# Antibody substitutions against a bacterial DUF2442 protein

The target is a bacterial DUF2442 domain-containing protein: MIVPKIKTAVVADQNTLVITFDNGEVKQYNISRLLTNEVFSPLKNQAFFKNVKVEPGGYAVYWNDMIDISEYELWKNGISDNSLNA

The starting antibody Fv, numbered sequentially along each chain: VH: EVQLVQSGAEVKKPGASVKVSCKASGYTFENDTFHWVRQAPGQGLEWIGGILPLADFTYYRRKFQGRVTMTADTSTSTVYMELSSLRSEDTAVYYCARRDPSSTRLIRAFVYWGQGTLVTVSS VL: DVQVTQSPSSLSASVGDRVTITCRSSQSLLYSNGRNRLSWYLHKPGKAPQLLIYDASTRASGVPDRFSGSGSGTDFTLTISSLQPEDFATYYCLQSVSLPRTFGQGTKVEIK

Folding the sequences together gives this model.
Amino acid sequence: MIVPKIKTAVVADQNTLVITFDNGEVKQYNISRLLTNEVFSPLKNQAFFKNVKVEPGGYAVYWNDMIDISEYELWKNGISDNSLNA
Amino acid sequence: EVQLVQSGAEVKKPGASVKVSCKASGYTFENDTFHWVRQAPGQGLEWIGGILPLADFTYYRRKFQGRVTMTADTSTSTVYMELSSLRSEDTAVYYCARRDPSSTRLIRAFVYWGQGTLVTVSS
Amino acid sequence: DVQVTQSPSSLSASVGDRVTITCRSSQSLLYSNGRNRLSWYLHKPGKAPQLLIYDASTRASGVPDRFSGSGSGTDFTLTISSLQPEDFATYYCLQSVSLPRTFGQGTKVEIK
């Protein structure tokens, strides 16, 4: 199965990413379940969380060399956001 | 240019503590992770842990948990590693390391290294 | 924890020889973005380690093209196509797929 690549990523609230994919789809991804993993706990810091970047080519979003989320995870477990059509 | 400059060699007795510094220059400091690696005589490289100054976050290898503390001072762009309850086995050269902070690619390799700090623990 | 094991632990070689060193991981180092989170380092006594290869096969800046990396998943190889006098050193692989980061035990390359 071909997973679309990440085009943009922005923070919507203290635990939510909004991801646009190169196929035009938009998904919300809640990071709360990741925060129980010690490695992801720095994302509780809002200044750090807001600093999310998209890896060139759209293979992941990342914050540093220890913390990233793949396009597969964001696609598979993201929730489609049909309410953003305003 | 990106550089990591470490504090000088230390001689300590068993049971003491040591604090090694690593001053970063040449690029932004606080939103990047700094790692500590050591090599004891006749042994291989061993990863100790890392610190992310912006989030005040540390992660330590389990064997060092409870004896190691990593801290940062953003005003001086310096990270520190303190190792307590020193034993003769802690005699080693200690290195700080970081990725290429200018890279836009997600690279997890250690590109820049400090020059190393010899810590000798002897009675 | 992910374990990585190098083979051989040491070897003797002459200038001009082709040298291969293997690194085997207890778990796949292939990350979901198609990259293998494995790097190779050169370490000489009295010097800081030097990055040679990252993402299993990409040479770091300034590294001579006689150094190459290959492999995927759990099995990786560092190759020196024609050993030079400055290449006598200890070589380490490092997995960076997860924390804690773990080095292989090292491979010492010595003059025959």

All structures and binding effects here are computed estimates, untested by experiment.

## Mutant 1

Q: What does heavy-chain F29L + light-chain N33T, in CDR-H1 and CDR-L1, do?

A: The predicted effect is positive, making this the running best. Light-chain N33 hydrogen-bonds to target E55 and touches target Y59, whereas T33 bonds to target E71 through backbone and side chain. Nearby, light-chain Y31 switches its hydrogen bond from target D68 to E55. Heavy-chain position 29 has no lasting contact either way, so the CDR-L1 rearrangement is a plausible cause, though neither substitution is isolated.

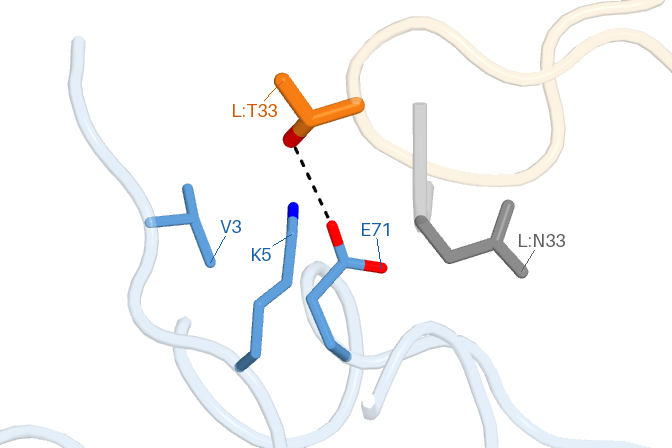
Light-chain N33T near target V3, K5 and E71, with the old binder overlaid on the new pose (old side chain gray, new orange, target blue). The close-ups each come from a single predicted structure, whose polar contacts are dashed; the discussion ignores those that don't recur across predictions.

## Mutant 2

Q: How does heavy-chain T104D + R108N (CDR-H3) + light-chain R35K (CDR-L1) fare?

A: It is predicted to bind more weakly and is dropped. Heavy-chain N108 only grazes target D65, losing arginine's hydrogen bond there and its salt bridge to target D68. Heavy-chain D104 gains contacts with target P56 and Y62, while light-chain K35 keeps the bridge to target E55 but leaves Y59. The lost charge pairing may outweigh the gains.

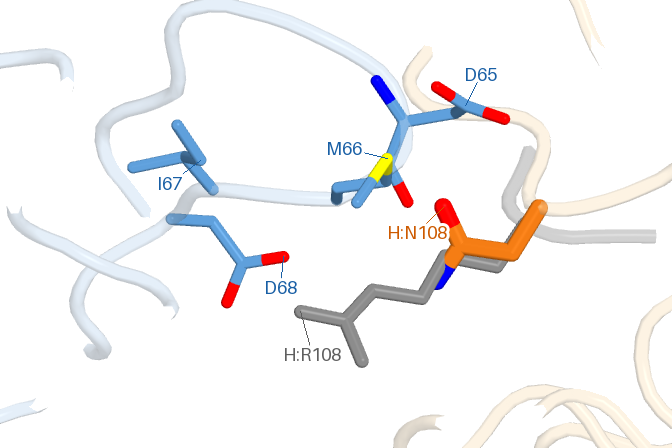
Heavy-chain R108N beside target D65, M66 and D68.

## Mutant 3

Q: What follows from light-chain Y31K in CDR-L1?

A: It is predicted to diminish binding, so tyrosine stays. Y31 hydrogen-bonds to target E55 and, through its backbone, to target S70. Lysine finds no stable partner, suggesting that positive charge alone is insufficient even near acidic residues.

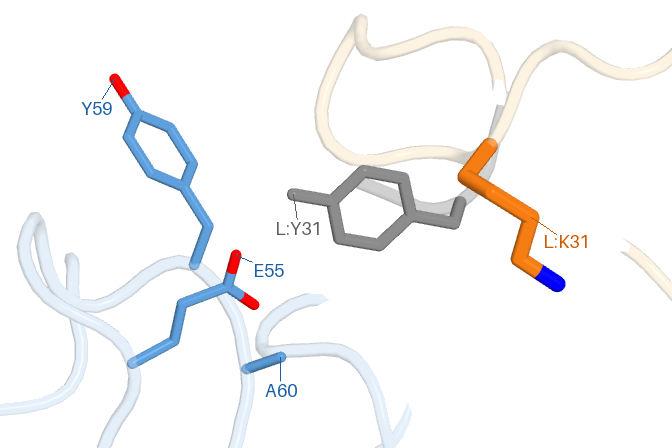
Light-chain Y31K with target E55, Y59 and A60.

## Mutant 4

Q: What does heavy-chain T33K do in CDR-H1?

A: The predicted effect is strongly negative, and the running best stands. Threonine hydrogen-bonds to target D65 and rests against M66. The mutant cannot be placed reliably on the target, so its contacts are unknown; a long, charged side chain may not fit here.

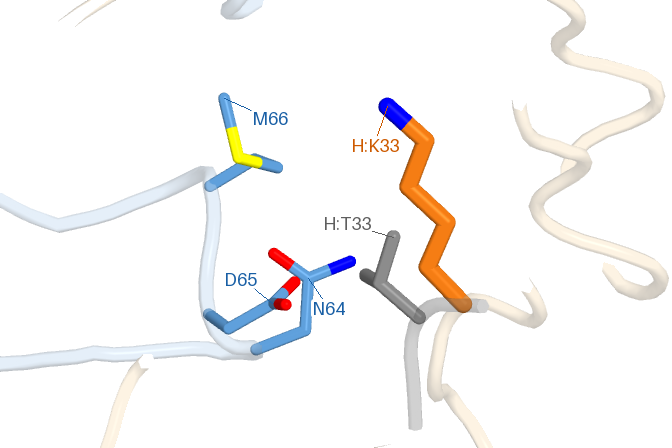
Heavy-chain T33K with target N64, D65 and M66.

## Mutant 5

Q: How does heavy-chain N31D + I107P, in CDR-H1 and CDR-H3, compare?

A: It is predicted to bind more weakly and is set aside. Heavy-chain D31 replaces glancing contacts with a salt bridge to target K53. However, P107 loses isoleucine's faint touch on target D65, and neighboring heavy-chain L106 stops packing against target E55. Proline may distort the loop, though either substitution could be responsible.

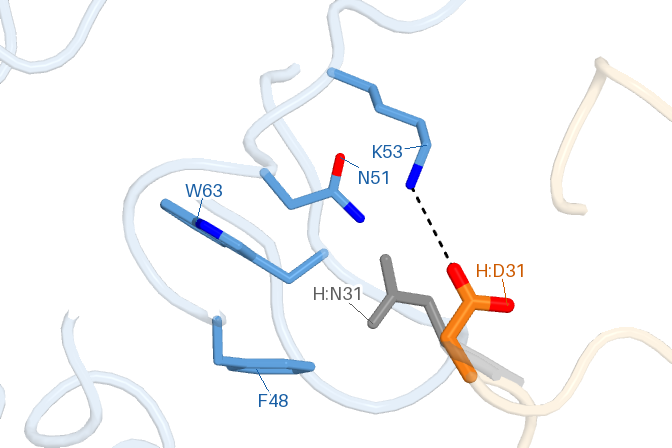
Heavy-chain N31D among target F48, N51, K53 and W63.

## Mutant 6

Q: What about heavy-chain L106T in CDR-H3?

A: Predicted binding is about the same, and leucine remains. Both residues lie against target E55 and Y62. Threonine gives up target D68 and hydrogen-bonds to E55, while light-chain Y31 loses its own bond to that glutamate. The gains and losses appear to cancel.

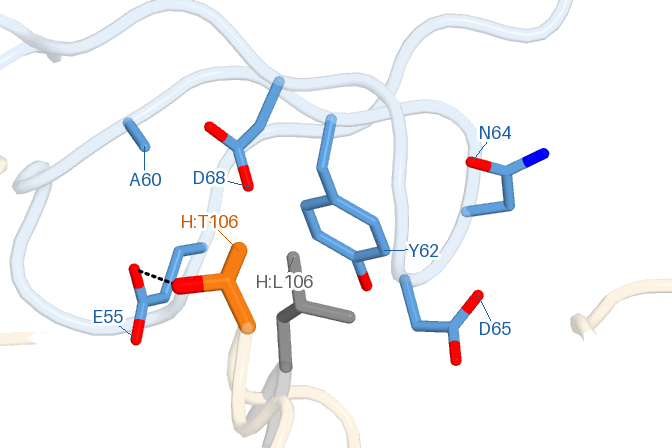
Heavy-chain L106T near target E55, Y62 and D68.

## Mutant 7

Q: What happens with heavy-chain R99I + R108L, both in CDR-H3?

A: The predicted effect is negative, so both arginines stay. Each position still touches target D65, but L108 cannot reproduce the hydrogen bond to that residue's backbone or the salt bridge to target D68. Hydrocarbon probably serves poorly where those polar partners await, although the substitutions are not separated.

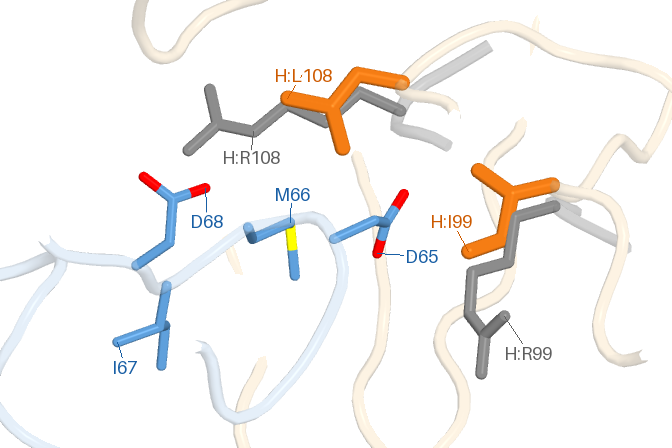
Heavy-chain R99I + R108L with target D65, M66 and D68.

## Mutant 8

Q: How does light-chain R35W in CDR-L1 fare?

A: It is predicted to diminish binding and is discarded. Tryptophan preserves packing against target Y59 but forfeits the salt bridge to target E55, and light-chain Y31 also loses its bond there. Aromatic bulk apparently cannot replace the charge pair.

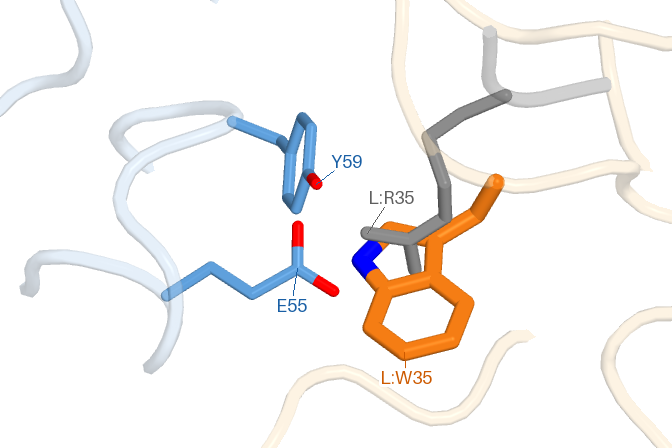
Light-chain R35W beside target E55 and Y59.

## Mutant 9

Q: What does heavy-chain T104M do in CDR-H3?

A: The predicted effect is roughly neutral, and threonine is retained. Threonine only brushes target P56, and methionine brushes P56 and Y62. This side chain seems too peripheral for extra length to matter.

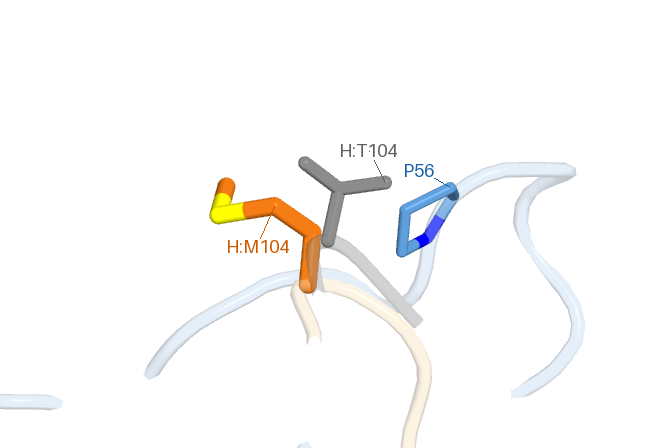
Heavy-chain T104M near target P56.

## Mutant 10

Q: What results from heavy-chain N31D + R108E + light-chain L99N, the last in CDR-L3?

A: It is predicted to bind far more weakly and is dropped. No trustworthy pose emerges. In the running best, heavy-chain N31 is marginal, heavy-chain R108 engages target D65 and D68, and light-chain L99 covers target V39 and M66. Repulsion between acids and lost hydrophobic packing could both contribute.

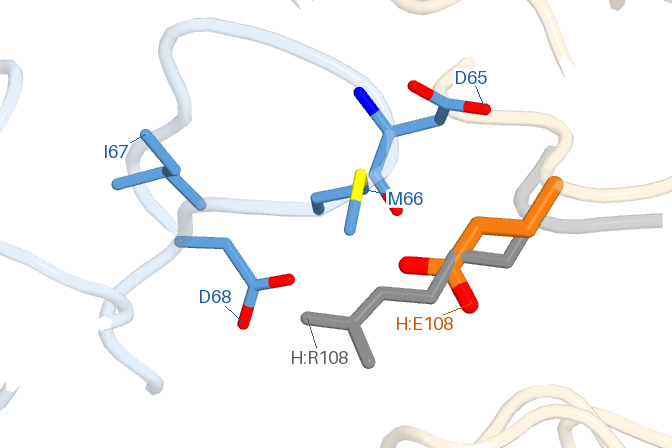
Heavy-chain R108E with target D65, M66 and D68.

## Mutant 11

Q: How does heavy-chain R108N + light-chain Y31N + T33N compare?

A: The predicted effect is negative, leaving the running best unchanged. Heavy-chain N108 still bonds to the backbone of target D65 but lacks the bridge to D68. Light-chain N31 lets go of target E55 and S70, and light-chain N33 loses the hydrogen bonds to target E71. Any of these losses may matter.

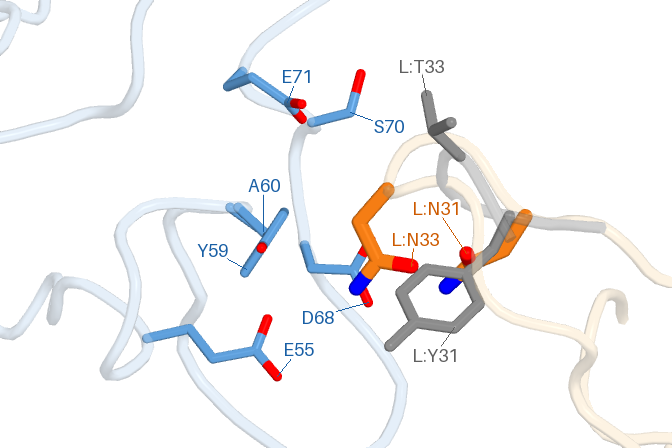
Light-chain Y31N + T33N near target E55, S70 and E71, with the old binder overlaid on the new pose.

## Mutant 12

Q: What follows from heavy-chain A55V in CDR-H2?

A: It is predicted to boost binding and joins the running best. Alanine scarcely reaches target P42, whereas valine sits against both P42 and N45. The added methyl groups probably fill spare room at the interface.

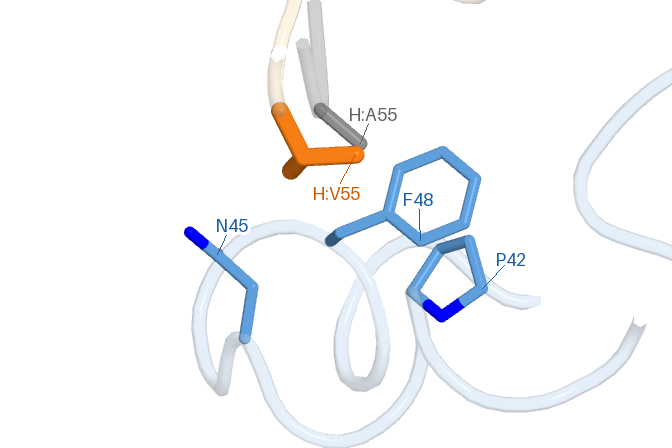
Heavy-chain A55V beside target P42, N45 and F48.

## Mutant 13

Q: What does heavy-chain Y59H (CDR-H2) + light-chain Y31K do?

A: The pair is predicted to diminish binding and is not kept. Heavy-chain Y59 lies against target E38 and V39, while the smaller histidine only skims E38. Light-chain K31 again loses the hydrogen bond to target E55. Since Y31K is unfavorable alone in mutant 3, histidine's share is uncertain.

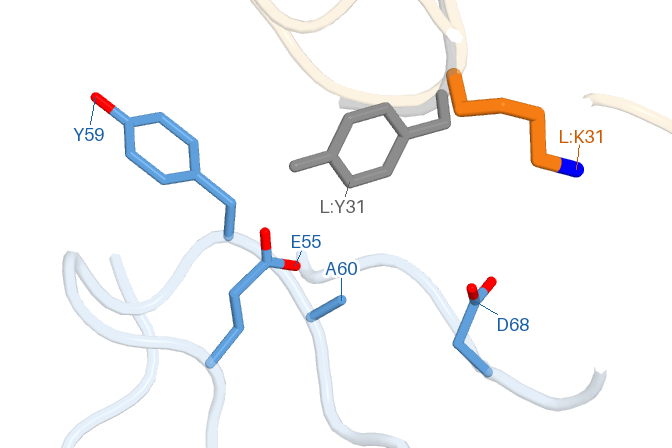
Light-chain Y31K with target E55, Y59 and D68.

## Mutant 14

Q: How does heavy-chain T33V in CDR-H1 fare?

A: It is predicted to bind more tightly and becomes the running best. Threonine here hydrogen-bonds to target N64 and D65 and touches M66. Similarly shaped valine gives up those bonds and packs against N64 and M66. Together with T33K, this suggests that compact fit matters more than the hydroxyl.

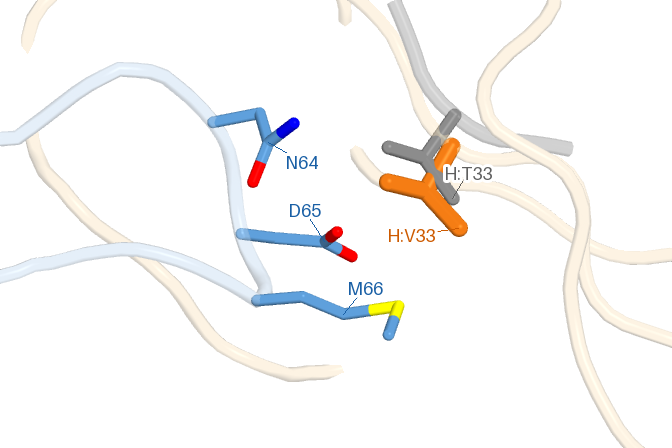
Heavy-chain T33V beside target N64, D65 and M66.

## Mutant 15

Q: What happens with heavy-chain R99A + P101I (CDR-H3) + light-chain V97L (CDR-L3)?

A: The predicted effect is positive, and all three are kept. Heavy-chain P101 has no lasting contact, but I101 packs against target N64 and D65 and bonds through its backbone to target Y62. Heavy-chain A99 still touches target D65, and light-chain position 97 has no stable contact either way. Heavy-chain R108 trades its hydrogen bond to target D65 for a salt bridge to E55. Replacing proline frees a backbone NH and may let the loop resettle, but no substitution can be credited alone.

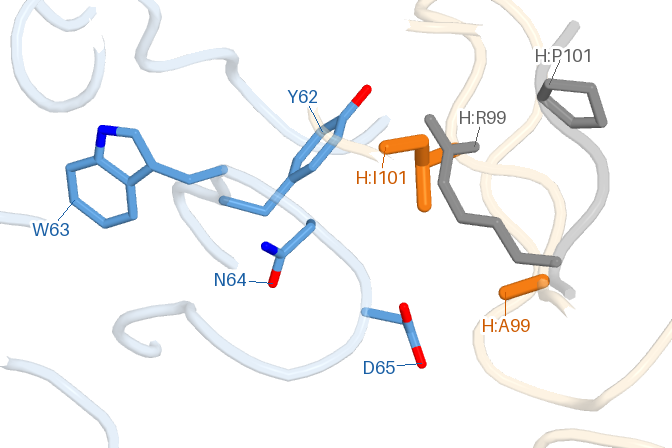
Heavy-chain R99A + P101I near target Y62, N64 and D65, with the old binder overlaid on the new pose.

## The resulting design and its lessons

Mutant 15 is the overall best and is predicted to bind far more tightly than the start. It carries heavy-chain F29L + T33V + A55V + R99A + P101I and light-chain N33T + V97L.

Its sequence: VH: EVQLVQSGAEVKKPGASVKVSCKASGYTLENDVFHWVRQAPGQGLEWIGGILPLVDFTYYRRKFQGRVTMTADTSTSTVYMELSSLRSEDTAVYYCARADISSTRLIRAFVYWGQGTLVTVSS VL: DVQVTQSPSSLSASVGDRVTITCRSSQSLLYSTGRNRLSWYLHKPGKAPQLLIYDASTRASGVPDRFSGSGSGTDFTLTISSLQPEDFATYYCLQSLSLPRTFGQGTKVEIK

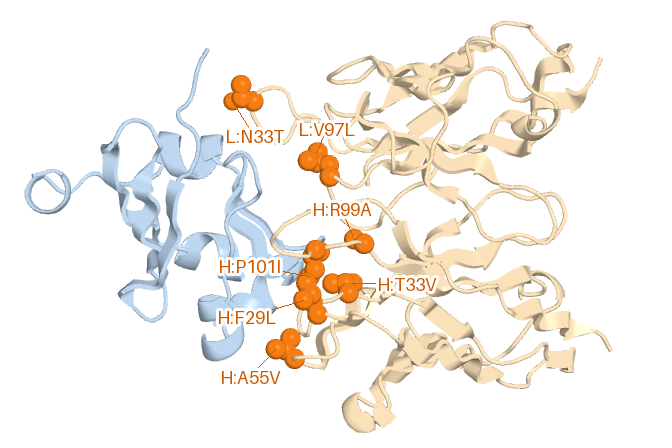
The final complex, with the target pale blue, the binder pale orange and side chains that differ from the start as orange spheres.

The predictions favor nonpolar and aromatic cover over target V39, P42, F48 and M66, supplied by heavy-chain L52, L54, F57 and Y59 and light-chain L99. Single substitutions support compact valines at heavy-chain 33 and 55.

They also favor well-placed partners for the target's acids: heavy-chain R108 for E55 and D68, light-chain R35 and Y31 for E55, and light-chain T33 for E71. Heavy-chain I101 adds packing at target N64 and D65. Support for R108, T33 and I101 comes only from combined substitutions. Heavy-chain H35 and light-chain R101 bond to target D65, and light-chain R37 pairs with target D68, though none is varied.

The predictions argue against lysine at heavy-chain 33 or light-chain 31, tryptophan at light-chain 35 and, less directly, removing or reversing the positive charge at heavy-chain 108.